Engineer: The target is a phospholipase D-like domain-containing protein from Natrialbaceae.

Target sequence: MARTFSIHSDHIASFLGTAFLNADRVVIVSPWVSDITVQFPETDQLSHRELQLSEAVRSFDVDVWFIVDPEQDDHNRLRRSALLPRVSDVAHIRAVENLHAKAIVTDQVLYQGSANVTYRGLNVNIELCDIRENEHGSAKDFLEERLQIQF

Starting minibinder: MEELKEEIDKVFEEAEELLKSFAEEAKDNPSSLKSYKLIMKIILGFFFSSLLAAFKPFGLEDEVLKEYKKLQKKLDEYFEKVAKENQ

A model of the two together, with the target as the first chain:
């Protein structure tokens, strides 16, 4: 049985940074998303350790997917995400009805928990957050088998 | 201050022991080796961010970064060693 590690919600920022540096695909499952600061545990220069999520999506050769609540991708709603228009030309965006799950999934590792990928989810709310091996073997299989989301 | 630099050294020595222990655990699950390495990178990233915040008021960011670079190199070395032993 693979180990699960409890993390603090602000550690999601560096989970994403490590995922962008090491994974071929990053699937962000979060009903609500915002242009949060991603932290990179890079060793060469302190000044290059942070990018906004919109910048990170553009900066790495990574297949990025956002799976979100329909209101986040609805240009006619006041609650639409400011992030998604900034990345729609380089990332895949999919609206899923009745989405409440929160996960960041790669083929090797995943985050799952209560926190959305938003400023409040990372920095304000009291959340439960775990990281673990992706025992499904791929992001696709995790989405289809665990979440019943056709990928 | 030398006392704070010694504290940084001690904290990173403890982190290295955790890394060795986790790499040894990966021997029991050789098909998970890549995932275990990535999880350890993630956990060490949290550790580094926390240490930067703790030592930033004392002007010791560069000392923390120096030790972190050494630890990342050791991570690669320990997991490569485990990978070779599983062949």

Analyst: All structures and binding changes here are computed predictions, not measurements.

Engineer: The first step is F46→I in the binder's helix 2, where F46 packs against the target's I7, H11, S14 and I131. True or false: the variant is predicted to outperform the starting design.

Analyst: True, and it becomes the template, the best design so far. I46 keeps only the target's H11. Contact shrinks, so my inference is that the smaller side chain lets the helix sit more comfortably.

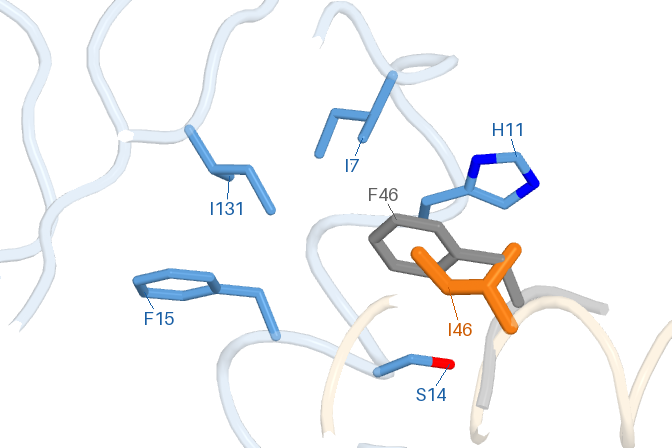
F46→I near the target's I7, H11, S14 and I131, with the old side chain gray, the new one orange and target residues blue. The close-ups each come from a single predicted structure, whose polar contacts are dashed; only those that persist from model to model count as bonds in the text.

Engineer: Next are G45→E and F48→W in helix 2, with L65→D in helix 3. G45 grazes the target's P41, F48 rests on it, and L65 brushes the target's D44 and L46. What is the expected outcome?

Analyst: Probably weaker binding, so the template stays. E45 packs on the target's P41 and forms a salt bridge with its R49, which W48 also meets. D65 makes no lasting contact. Placing an acid near the target's D44 may cost more than the bridge earns.

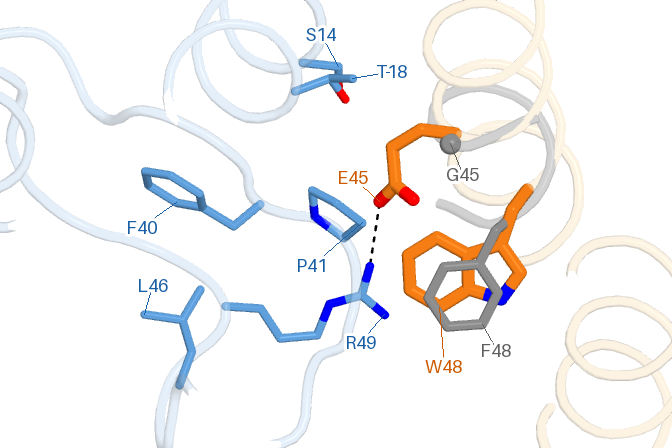
G45→E and F48→W near the target's P41, L46 and R49.

Engineer: Now I42→T, I43→A, F48→L and L52→A, all in helix 2. I42 packs against the target's F15, T18 and I131, I43 against its F5, and F48 against its P41, while L52 skims its L46. Do these disrupt association?

Analyst: Yes, severely, in the prediction. No reliable bound arrangement emerges, so there are no new contacts to describe. Shrinking these side chains together probably removes too much hydrophobic surface.

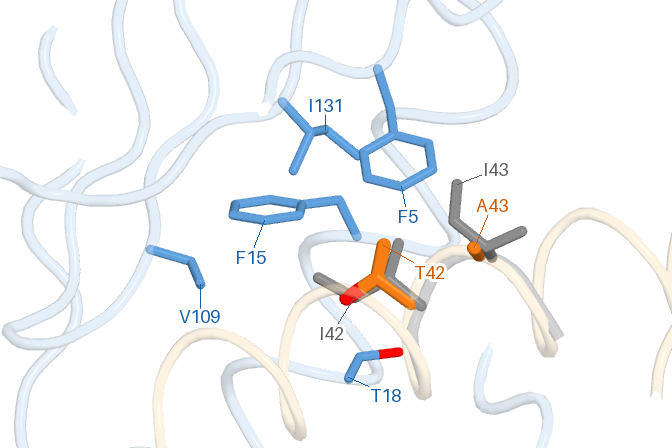
I42→T and I43→A with the target's F5, F15, T18 and I131.

Engineer: Take Y36→L and I39→L in helix 2, with Y68→E and K84→R in helix 3. Y36 grazes the target's M1 and E133, and I39 packs on its F5, V109, R132 and E133. Y68 brushes its P41 and E42, and K84 has no regular partner. Gain, loss or neutral?

Analyst: A predicted gain, and all these edits enter the template. L36 packs on the target's E133, and L39 trades E133 for the hydrophobic I131. E68 hydrogen-bonds to the target's E42 backbone and forms a salt bridge with its R49, while R84 stays unengaged. Both packing and polar pairing may contribute.

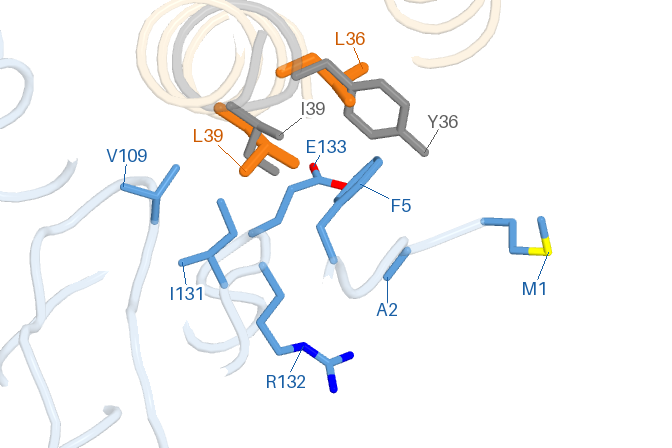
I39→L and Y36→L near the target's F5, V109, I131, R132 and E133.

Engineer: In helix 2, G45 lightly touches the target's S14 and T18, and I46 rests on its H11. Do G45→H and I46→A hurt or help?

Analyst: They are predicted to hurt. A46 still meets the target's H11, and H45 reaches its S14, Q39, F40 and P41, hydrogen-bonding to the Q39 backbone. However, the binder's K41 and E68 lose hydrogen bonds. Histidine may displace the helix, or alanine may be too small.

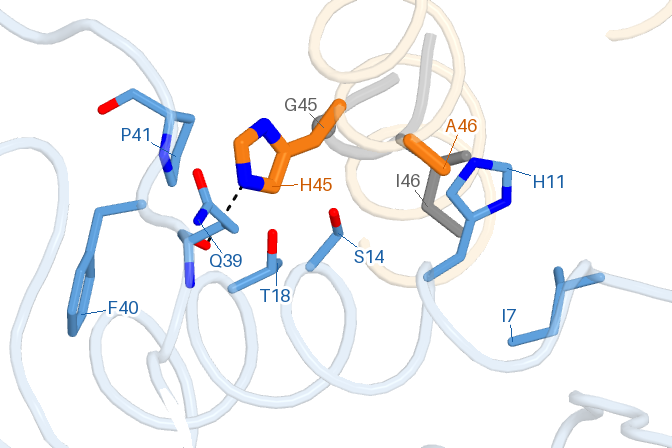
G45→H and I46→A near the target's H11, S14, Q39, F40 and P41.

Engineer: Consider S21→Q and E25→D in helix 1, with L38→F and L39→M in helix 2. S21 grazes the target's R3, and E25 forms a salt bridge with it while lying near the like-charged E133. L38 packs on the target's N22, Q108 and V109, and L39 on its F5, V109, I131 and R132. True or false: this beats the template.

Analyst: False, it is predicted to underperform. Q21 and D25 hold no contact, so the bridge is gone. F38 spreads across more target surface, including A19 and T106, and M39 leaves I131 for R3 and E133. The binder's F22 also loses the target's F5, suggesting that the new shapes unsettle the packing.

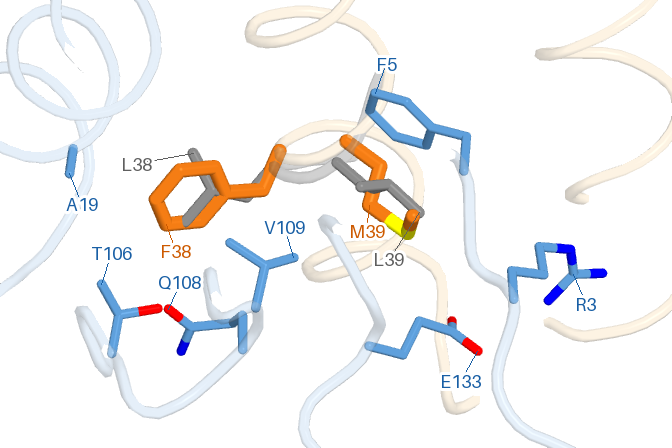
L38→F and L39→M near the target's R3, F5, A19, T106, V109 and E133.

Engineer: What is expected from L39→Y, S49→A and L52→Y in helix 2? L39 sits in that same F5 and I131 patch, S49 hydrogen-bonds to the target's S14, and L52 skims the target's R49.

Analyst: Probably much weaker binding. Y39 loses the target's F5 and I131 and meets the charged R3 and E133. A49 cannot make the hydrogen bond, and Y52 remains marginal. The ring may be too large for leucine's place, though the lost bond could matter too.

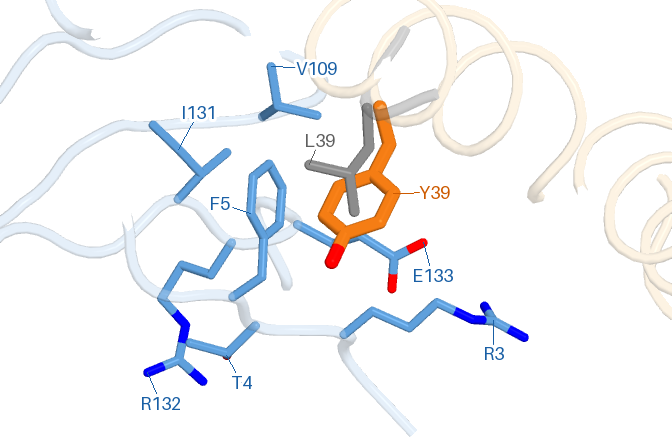
L39→Y near the target's R3, F5, V109, I131 and E133.

Engineer: Then I46→F in helix 2 and Q72→R in helix 3. I46 touches the target's H11, and Q72 hydrogen-bonds to the target's E42 backbone. Is association disrupted?

Analyst: Yes, the predicted loss is large. F46 regains the target's I7, S14 and I131, and R72 lies against its P41. The binder's positions 68 and 72 both lose their bonds to the E42 backbone. That may add to the penalty phenylalanine shows in the first step.

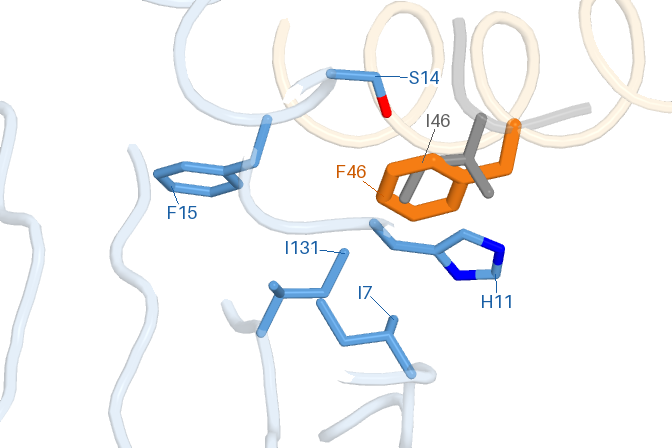
I46→F near the target's I7, H11, S14 and I131.

Engineer: In helix 2, K41 hydrogen-bonds to the target's N22 and I43 packs on its F5. How would you label K41→F with I43→E: gain, loss or neutral?

Analyst: A large predicted loss. F41 gives up the bond and only brushes the target's T18. E43 still meets the target's F5, but the binder's F22 no longer does. Burying a carboxylate against an aromatic ring is probably costly, since it sheds water without gaining a polar partner.

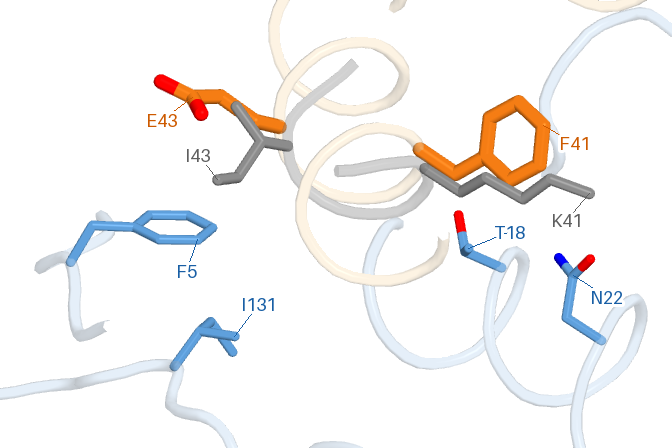
I43→E and K41→F near the target's F5, T18, N22 and I131.

Engineer: K27 in helix 1 has no regular target contact, and S32 in the following loop grazes the target's E133. Do K27→R and S32→R hurt or help?

Analyst: They help in the prediction, and both join the template. R32 forms a salt bridge with the target's E133 and hydrogen-bonds to its M1 backbone, and the binder's E25 is no longer close to E133. R27 stays unengaged, so charge pairing at position 32 is the likelier cause.

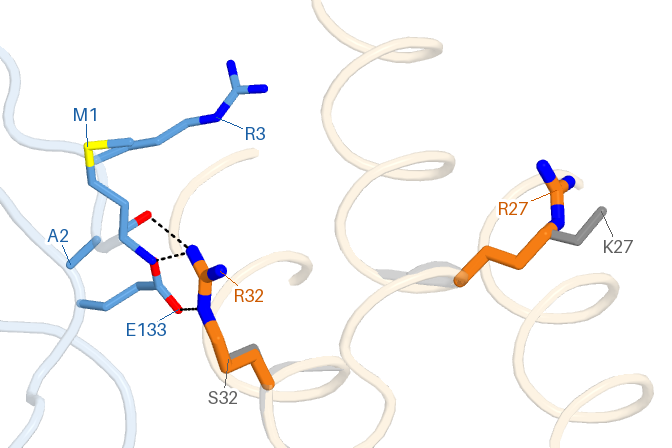
S32→R and K27→R, with the target's M1, R3 and E133.

Engineer: Now L39→W in helix 2 and Q72→F in helix 3. L39 packs on the target's F5, V109, I131 and R132, and Q72 bonds to its E42 backbone. True or false: this outperforms the template.

Analyst: False, it is predicted to bind far less well. W39 keeps leucine's partners and adds the target's R3 and T4, but the binder's F22 loses F5 again. F72 rests on the target's P41, without the hydrogen bond. Crowding and the missing bond are both plausible causes.

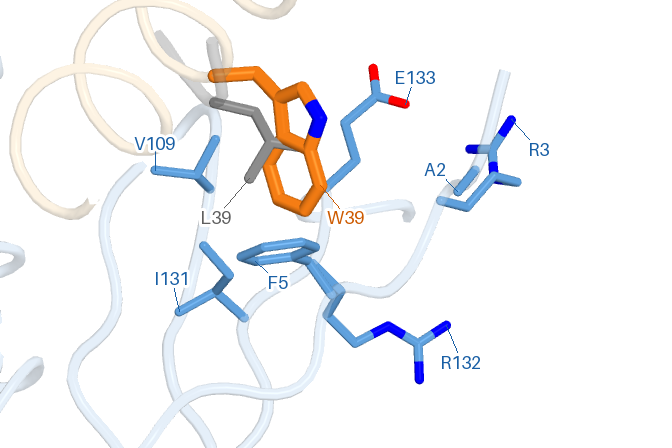
L39→W near the target's R3, F5, V109, I131 and R132.

Engineer: What is the expected outcome of K37→Q alone? K37 is in helix 2, with no lasting target contact.

Analyst: Probably weaker binding. Q37 makes no lasting contact either, and the binder's E25 gains packing against the target's R3. The contacts don't explain this result.

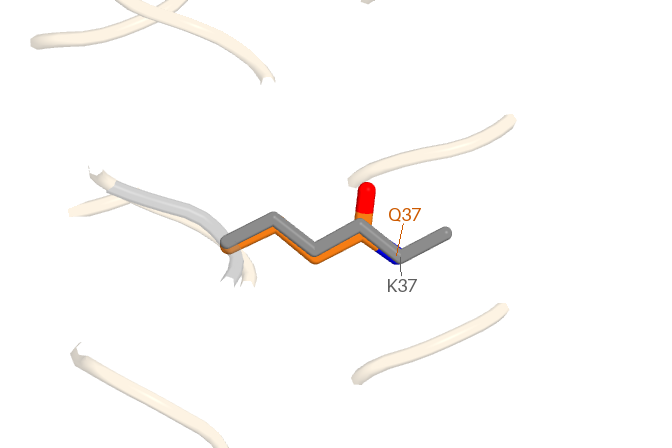
K37→Q, with no target residue close enough to be drawn.

Engineer: Next come G45→A, S49→H and S50→D in helix 2. G45 brushes the target's S14 and T18, S49 hydrogen-bonds to that S14, and S50 skims the target's H11. Do they disrupt association?

Analyst: No, association is predicted to improve, and this becomes the template. A45 packs on the target's P41, H49 hydrogen-bonds to its Q39, and D50 to its H11. Alanine may also steady the helix, while the longer polar side chains seem to reach suitable partners. No edit can be credited alone.

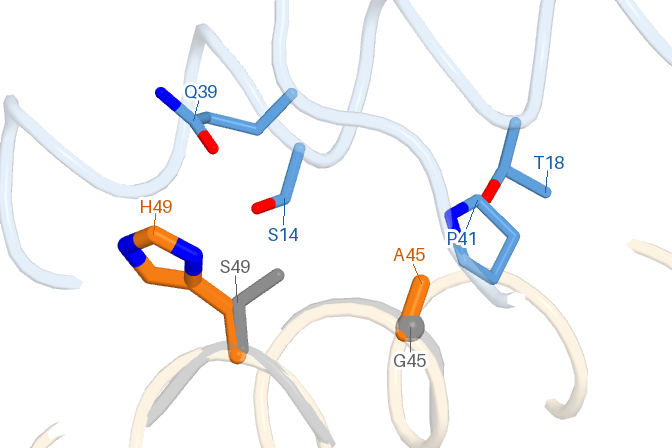
S49→H and G45→A near the target's S14, T18, Q39 and P41.

Engineer: Take S35→P, L36→M and K41→F in helix 2, with L65→F in helix 3. S35 touches the target's Q108 and hydrogen-bonds to its E133, where L36 also packs. K41 bonds to the target's N22, and L65 rests on its E42. Gain, loss or neutral?

Analyst: A predicted loss. P35 keeps the packing but not the bond, M36 and F41 make only glancing contact, and F65 shifts to the target's R49. The lost hydrogen bonds probably matter, and proline may strain the helix.

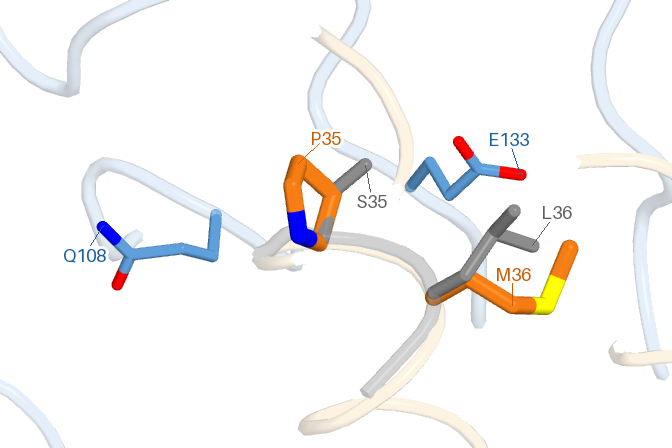
S35→P and L36→M near the target's Q108 and E133.

Engineer: In helix 2, I43 packs on the target's F5 and A45 on its P41. Do I43→T and A45→V hurt or help?

Analyst: The prediction is that they hurt. T43 only grazes the target's F5 and I131. V45 keeps the target's P41, but the binder's E68 loses its hold on E42. Threonine probably offers too little hydrophobic surface, and valine may be too wide.

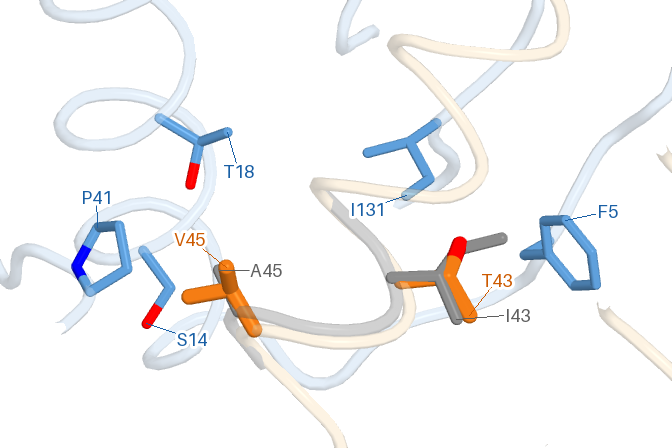
A45→V and I43→T near the target's F5, P41 and I131.

Engineer: Consider L36→H, L39→A and I42→T in helix 2, with L65→Y in helix 3. L36 packs on the target's E133, L39 on its F5, V109, I131 and R132, I42 on its F15, T18 and V109, and L65 on its E42. True or false: this beats the template.

Analyst: False, predicted binding is much weaker. H36 hydrogen-bonds to the target's E133 and Y65 adds its R49, but A39 hardly reaches the target and T42 keeps only F15. The additions probably cannot offset a hollowed hydrophobic center.

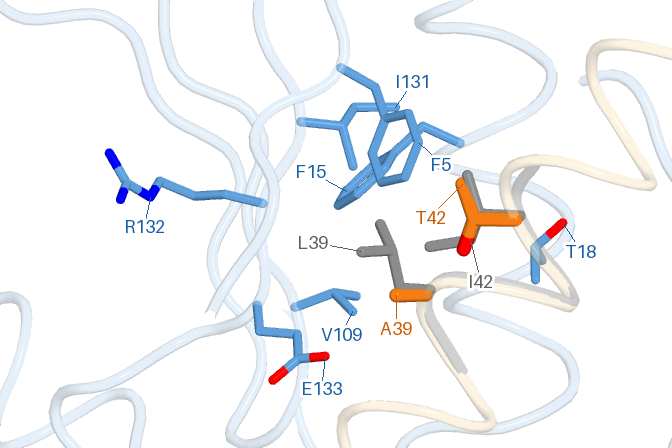
I42→T and L39→A near the target's F5, F15, T18, V109 and I131.

Engineer: Which design comes out best overall?

Analyst: The template carrying K27→R, S32→R, Y36→L, I39→L, G45→A, F46→I, S49→H, S50→D, Y68→E and K84→R. It has a confidently modelled interface and is predicted to bind far better than the start.

Final sequence: MEELKEEIDKVFEEAEELLKSFAEEARDNPSRLKSLKLLMKIILAIFFHDLLAAFKPFGLEDEVLKEEKKLQKKLDEYFEKVARENQ

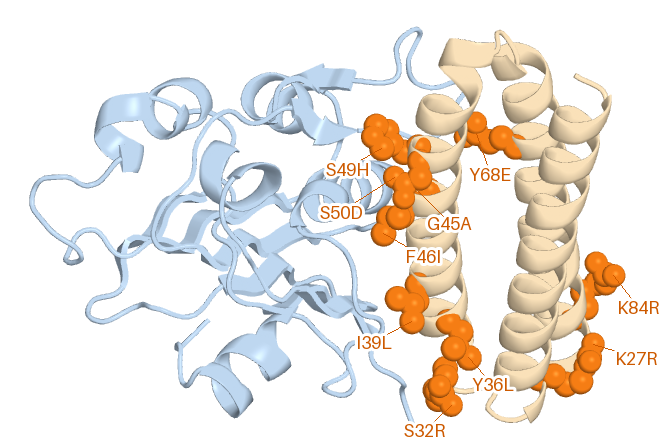
The whole final complex, with the target pale blue, the binder pale orange and side chains that differ from the start as orange spheres.

Engineer: What does this target want from a binder?

Analyst: The predictions favor medium-sized aliphatic side chains on helix 2. The binder's L38, L39, I42 and I43 cover the patch around the target's F5, F15, V109 and I131, with F22 joining from helix 1. Nearby, they favor small A45 against the target's P41, and isoleucine over phenylalanine at 46 against its H11.

Around that center, they favor matched polar groups. The binder's R32 and S35 pair with the target's E133, K41 with N22, H49 with Q39 and D50 with H11. From helix 3, E68 and Q72 bond to the target's E42 backbone, and E68 also pairs with its R49.

They disfavor aromatic rings or alanine at binder position 39, smaller or polar residues at 42 and 43, anything larger than alanine at 45, and giving up the hydrogen bonds at 41 and 72. Most of these preferences are inferred from grouped edits. Added contact is an unreliable guide, since bulkier side chains here often touch more of the target in designs predicted to bind less well.